# Shaping a minibinder against a DUF5776 domain

A leucine on a loop, set among polar neighbours, stood out at the binding site of the target, a DUF5776 domain-containing protein from Lentilactobacillus. Its partner was a helical minibinder of 92 residues. All structures and binding effects here were computed, and none was measured experimentally.

Target sequence: MPKNKEITVIAARGVQAYKNKNLTRKTKAYKQGTHLRVKAIVKHNLTTRYQLSNGYFVSANKKLVIQGKA

Starting binder: SKSLLEQFREVVEEALAELESAKKAADDKEDIENIDEATRIVRRLLARPELPSPEEMEAYAEEIAGGEDGAKNPLRVDIADALLEAYRKLVS

Computed backbone of the complex, before any changes:
Amino acid sequence: MPKNKEITVIAARGVQAYKNKNLTRKTKAYKQGTHLRVKAIVKHNLTTRYQLSNGYFVSANKKLVIQGKA
Amino acid sequence: SKSLLEQFREVVEEALAELESAKKAADDKEDIENIDEATRIVRRLLARPELPSPEEMEAYAEEIAGGEDGAKNPLRVDIADALLEAYRKLVS
Repeated sequence: MPKNKEITVIAARGVQAYKNKNLTRKTKAYKQGTHLRVKAIVKHNLTTRYQLSNGYFVSANKKLVIQGKA
Repeated sequence: SKSLLEQFREVVEEALAELESAKKAADDKEDIENIDEATRIVRRLLARPELPSPEEMEAYAEEIAGGEDGAKNPLRVDIADALLEAYRKLVS
């Protein structure tokens, strides 16, 4: 069952993607306005990540990204 | 039954554990420095003998996030927001 959905980077300085779900080991940075495809939502105790289709993780913080293609 | 202070301390301890775990996995000096800074502030919050006031808690959250300079590390922003939300839920 597909669980993909899109998010949009809204942070003016962009959002950093990481190899690890704990937001370590930087990979790519995505500029404001970028649409990213999410394959999974990964929960920690206090915080949440989006796992992108390419396997990288970004914060799910609504100050940085929003759901949908905005 | 747990006091509000103890309930809040449990959340703060979870935040501290998340920061410590991320530090162990980090390989970027700037990320490590940001995590260390946030960790020091979270430890100050944990050490308080009483719940902060709402105004104090907002100030802690701003310090933990690192203001505009600290926004370079998204974990700091995430932790700050989670703690502020948990605090507000407890005292509401």

That leucine, target L46, initially met binder V11 and E14 from helix 1 and A82 from helix 4. Binder E18 and D78 paired with target R49, and binder D81 with target K63. Each step mutated the baseline, the best design so far.

## Step 1

With S to E at position 21, predicted binding improved over the start. On helix 1, serine had only grazed target N22, whereas glutamate hydrogen-bonded to target H44, probably thanks to its longer reach. The mutation was kept.

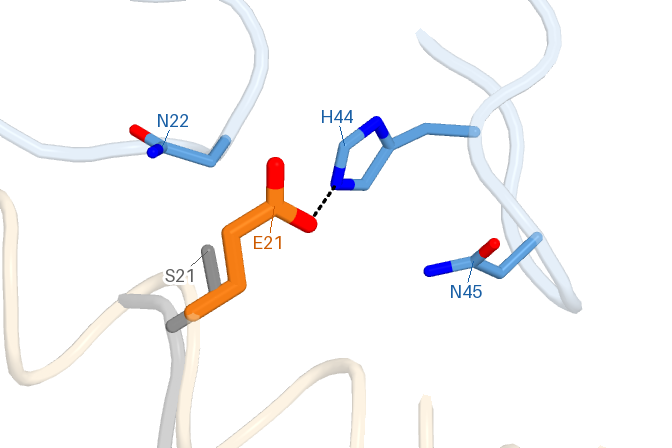
S to E at position 21, with the old side chain gray, the new one orange, and target N22, H44 and N45 blue. Dashes in these pictures mark polar contacts in a single prediction; the text counts only contacts that most of the models share.

## Step 2

For P to D at position 54 with P to Q at position 74, the computed call was better. Position 54, on helix 3, made no lasting target contact either way. On helix 4, proline had rested against target Y18 and L23, while glutamine met S59 and L64. Binder L83 also gained contact with target L46. Neither mutation could be credited separately, and both entered the baseline.

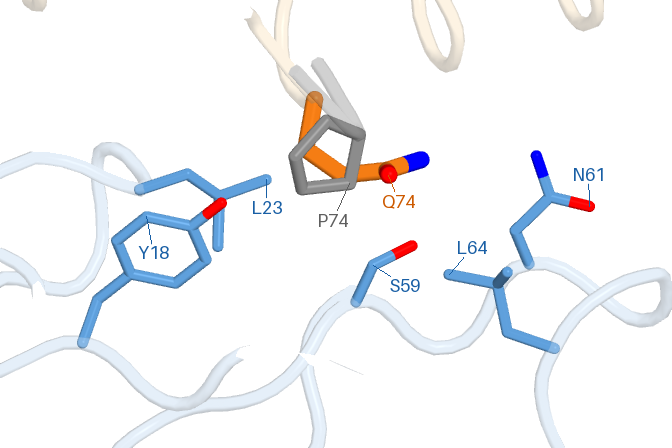
P to Q at position 74, near target Y18, L23, S59 and L64.

## Step 3

L to P at position 75 with L to Y at position 83 greatly weakened predicted binding. These helix 4 leucines had lain near target L23 and against target L46, respectively. No reliable complex emerged to explain the loss, though proline may have disrupted the helix. Both leucines stayed.

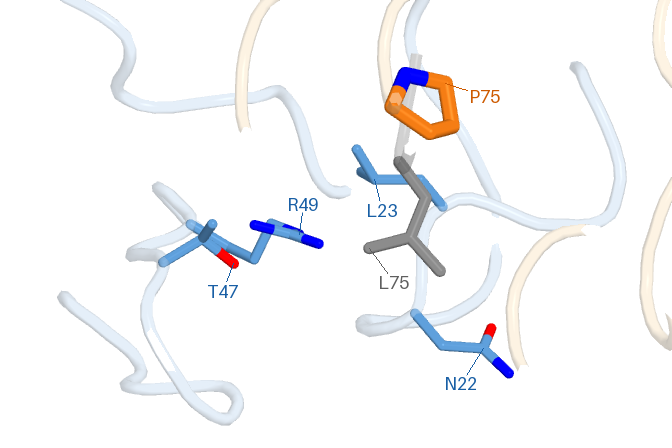
L to P at position 75, near target N22, L23, T47 and R49.

## Step 4

E to R at position 14 with I to L at position 32 yielded a binder predicted to be tighter, the new baseline. On helix 1, glutamate had skimmed target N45 and L46; arginine lay against N45 and hydrogen-bonded to its backbone. Binder E18 gained packing on both residues, while position 32, on helix 2, stayed off the interface. A closer fit to this loop may explain the pair's gain.

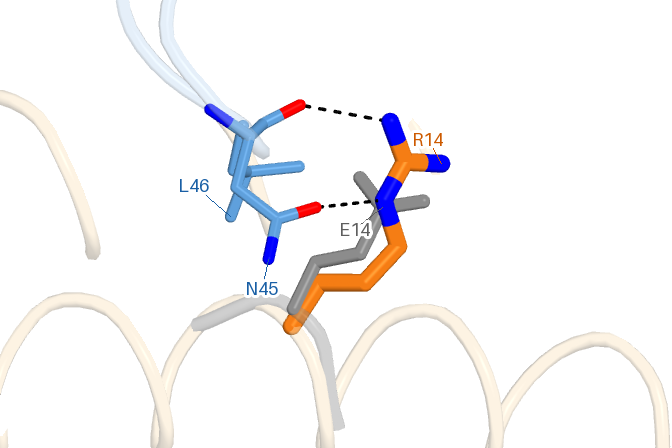
E to R at position 14, beside target N45 and L46.

## Step 5

E to K at position 18 with E to L at position 21 sent predicted binding sharply downward, leaving no dependable bound structure. Binder E18 had gripped the target loop from H44 to T47 and paired with R49, while binder E21 had bonded to H44. Reversing one charge and removing the other plausibly undid this network. The pair was rejected.

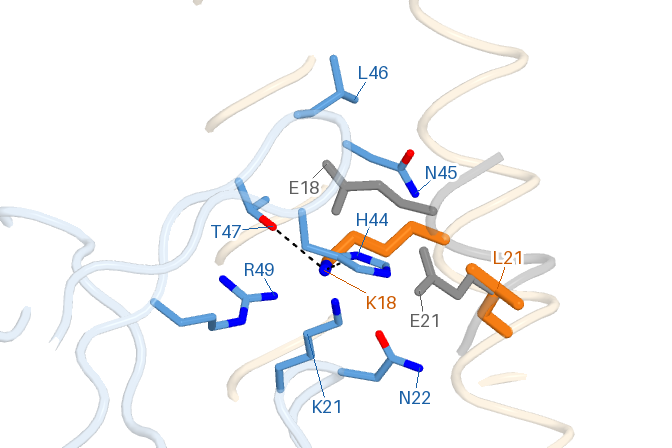
E to K at position 18 and E to L at position 21, near target H44, T47 and R49.

## Step 6

With E to Y at position 18, predicted binding persisted about unchanged. Tyrosine gave up glutamate's bonds to target L46 and T47, but hydrogen-bonded to R49 and the N22 backbone while still touching H44 and N45. The new contacts apparently compensated. The baseline retained glutamate.

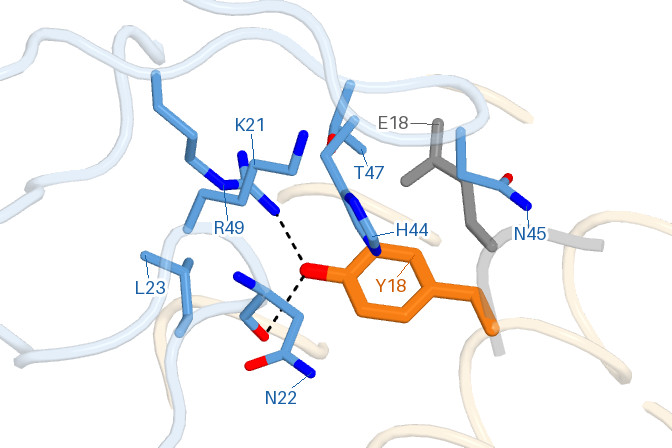
E to Y at position 18, near target N22, H44, N45 and R49.

## Step 7

For A to T at position 25 with D to S at position 27, the computed call was no real difference. On helix 1, threonine's hydrogen bonds to target N22 and T24 replaced alanine's faint contacts. In the following loop, serine lost aspartate's salt bridge to target R25. The effects may have cancelled, and neither mutation was kept.

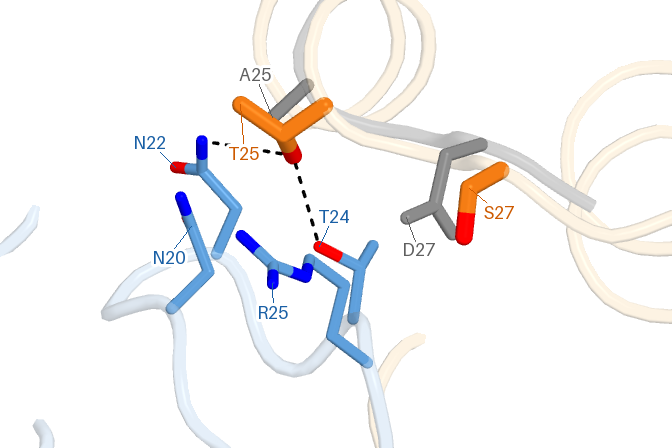
A to T at position 25 and D to S at position 27, near target N22, T24 and R25.

## Step 8

R to S at position 14 left predicted binding essentially unchanged. Serine merely brushed target N45 and L46, losing the bond to the N45 backbone. That bond therefore seemed dispensable, and step 4 may have owed more to removing glutamate or changing position 32. Arginine stayed.

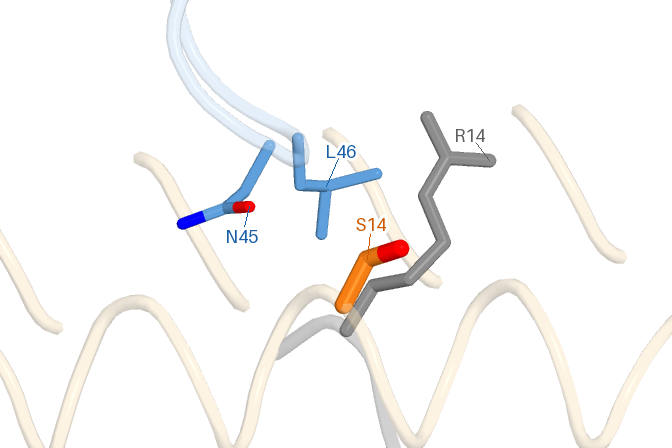
R to S at position 14, beside target N45 and L46.

## Step 9

R to T at position 14 with D to Q at position 81 yielded a binder predicted to be far looser. Threonine packed against target N45 and L46, but on helix 4, neutral glutamine lost aspartate's hydrogen bond to target N61 and salt bridge to K63. Since position 14 had tolerated serine, suspicion fell on position 81. Both were discarded.

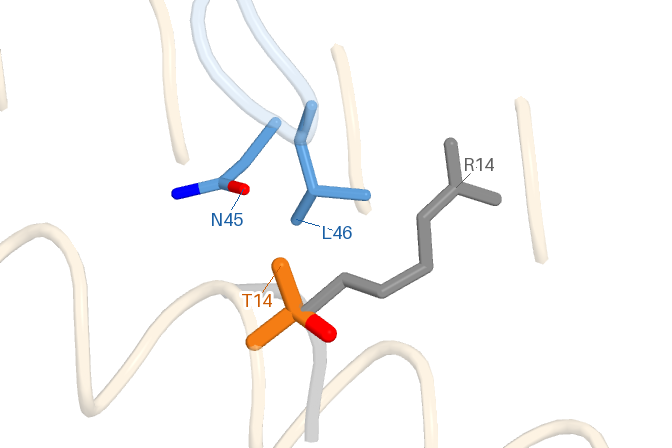
R to T at position 14, beside target N45 and L46.

## Step 10

A to D at position 25 moved predicted binding in no clear direction. Where alanine had hardly engaged, aspartate touched target N20 and hydrogen-bonded to N22. Such bonds perhaps only repaid the cost of displacing water. The baseline stood.

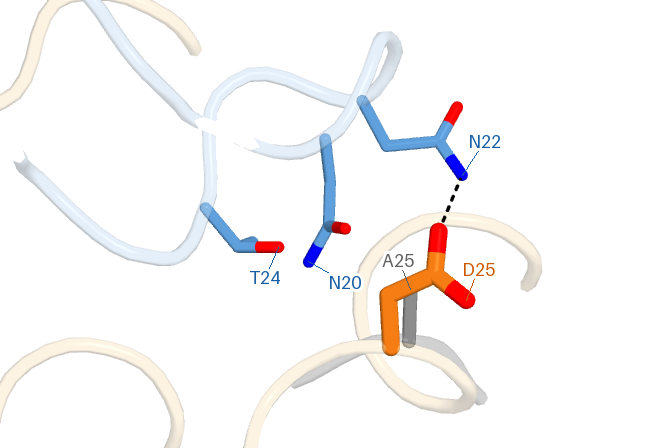
A to D at position 25, near target N20, N22 and T24.

## Step 11

With Q to M at position 74, predicted binding deteriorated severely. Methionine touched target Y18 instead of L23, S59 and L64, and binder L83 lost target L46. Glutamine's polar amide may have suited the area around target S59 better, although no hydrogen bond showed this. Glutamine remained.

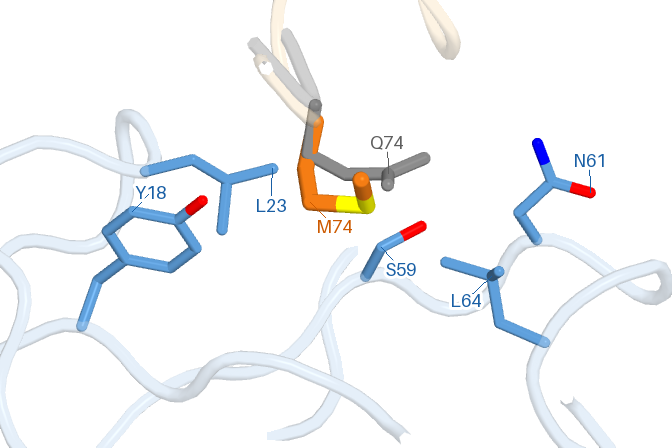
Q to M at position 74, near target Y18, L23, S59 and L64.

## Step 12

For E to W at position 21 with D to S at position 78, the computed call was far worse. Tryptophan traded the hydrogen bond to target H44 for packing against H44 and N45. On helix 4, serine still reached target T47 and S59 but lost aspartate's bond to N61. Either missing carboxylate could have mattered, and both mutations were dropped.

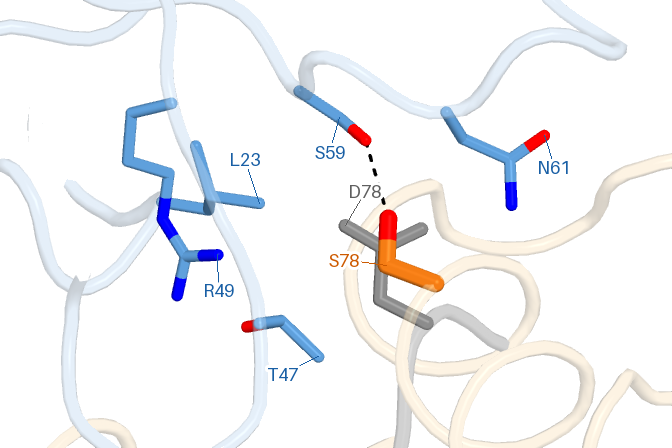
D to S at position 78, near target T47, R49, S59 and N61.

## Step 13

E to K at position 21 with A to V at position 26 greatly weakened modelled binding. Lysine lost the bond to target H44 and found no stable partner. Loop position 26 only grazed target T24 before and after, making the charge reversal the likelier cause. Neither was adopted.

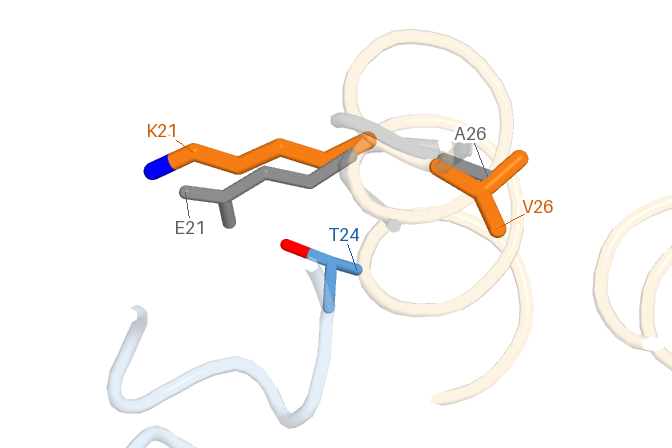
E to K at position 21 and A to V at position 26, with target T24 and the old binder overlaid on the new pose.

## Step 14

A to G at position 71 with D to P at position 81 yielded a binder predicted to be looser. Loop position 71 remained in faint contact with target R13. Proline lost aspartate's links to target N61 and K63, again suggesting that they mattered. The baseline held.

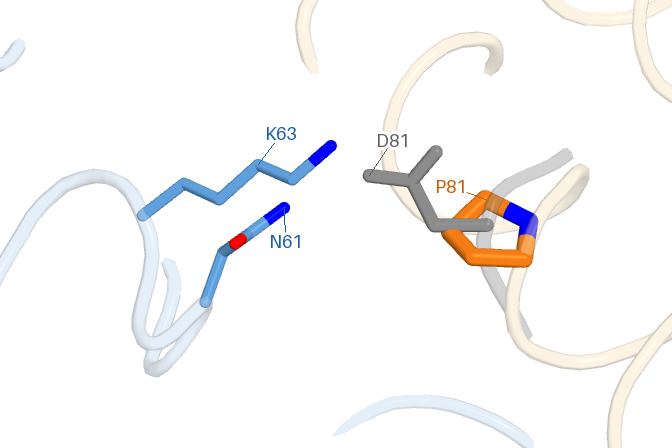
D to P at position 81, near target N61 and K63.

## Step 15

R to G at position 14 with A to E at position 15 sent predicted binding steeply downward. Glycine lost the bond to the target N45 backbone. Glutamate, replacing a barely engaged alanine, bonded to target N45 and touched L46, but binder E18 lost its bonds to the backbone of target L46 and T47. Crowding or a more flexible helix 1 may have been responsible. Both were rejected.

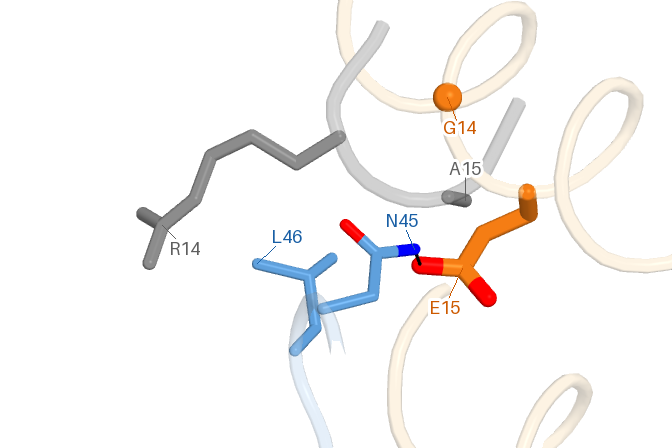
R to G at position 14 and A to E at position 15, beside target N45 and L46.

## Step 16

With L to R at position 75 and D to Y at position 81, predicted binding deteriorated greatly. Unlike leucine, arginine bonded to the backbone of target N22 and L23, but it brought positive charge near R49. Tyrosine leaned on target K63 without aspartate's salt bridge or bond to N61. Either could have hurt, and neither was kept.

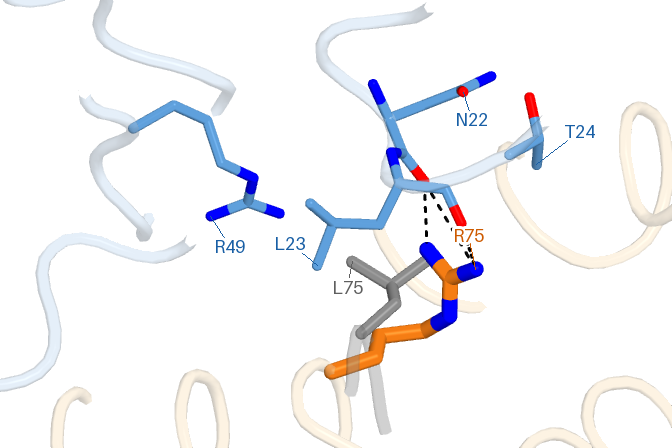
L to R at position 75, near target N22, L23, T24 and R49.

## Step 17

L to R at position 75, on its own, greatly weakened predicted binding. Arginine again bonded to the backbone of target N22 and L23, while binder R14, E18 and Q74 lost packing against target N45, L46 and L23, respectively. The long, charged side chain seemingly unsettled an interface that had accommodated leucine. Leucine stayed.

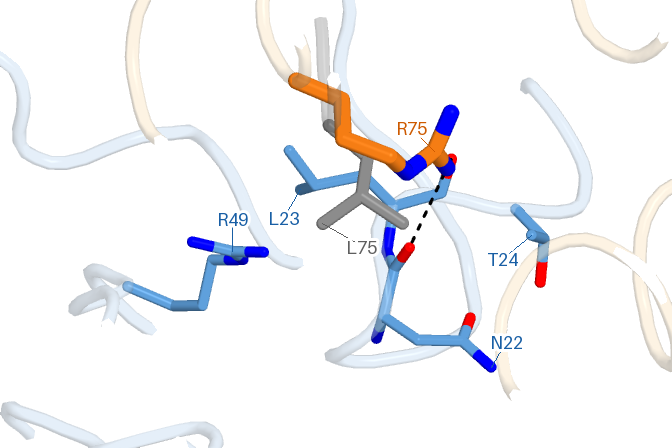
L to R at position 75, shown with target N22, L23, T24 and R49.

## Step 18

For E to A at position 18, the computed call was far worse. Alanine retained only contact with target N45, losing the hydrogen bonds to L46 and T47 and the salt bridge to R49. Alongside the tolerated tyrosine, this suggested a need for reach and a polar partner for target R49, with negative charge optional. Glutamate remained.

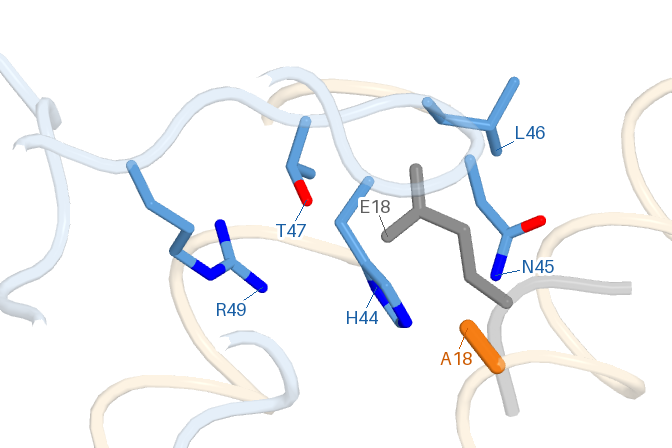
E to A at position 18, near target H44, N45, L46, T47 and R49.

## The final design

The best design came from step 4 and was predicted to bind far better than the start. It carried the new residues R14, E21, L32, D54 and Q74.

Final binder: SKSLLEQFREVVERALAELEEAKKAADDKEDLENIDEATRIVRRLLARPELPSDEEMEAYAEEIAGGEDGAKNQLRVDIADALLEAYRKLVS

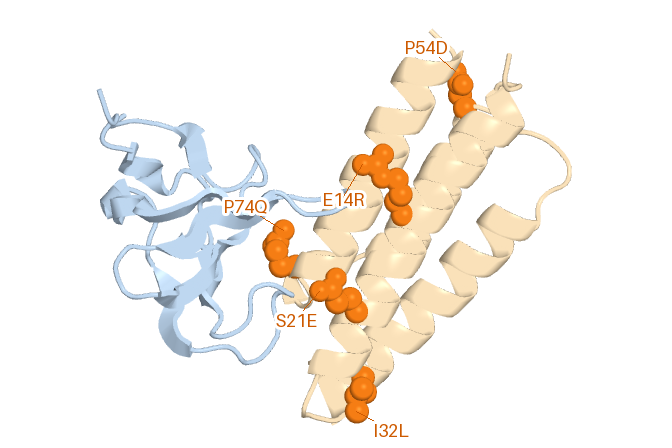
The final complex, with the target pale blue, the binder pale orange, and side chains differing from the start as orange spheres.

## What this target wanted

On binder helix 1, the predictions favored glutamate or tyrosine at position 18, reaching target R49, and glutamate at position 21, bonding to target H44. On helix 4, they favored glutamine over methionine at position 74 and leucine over arginine at position 75. They also favored keeping binder D78 and D81 against target S59, N61 and K63, although that evidence came only from paired mutations. Binder A82 and L83 supplied nonpolar cover for target L46.

Binder position 14 tolerated serine, and extra hydrogen bonds from position 25 brought no predicted gain. The predictions argued against shrinking position 18 and, less conclusively, against lysine at positions 18 or 21 and proline at positions 75 or 81. Overall, they favored preserving the central polar network over adding contacts at its expense.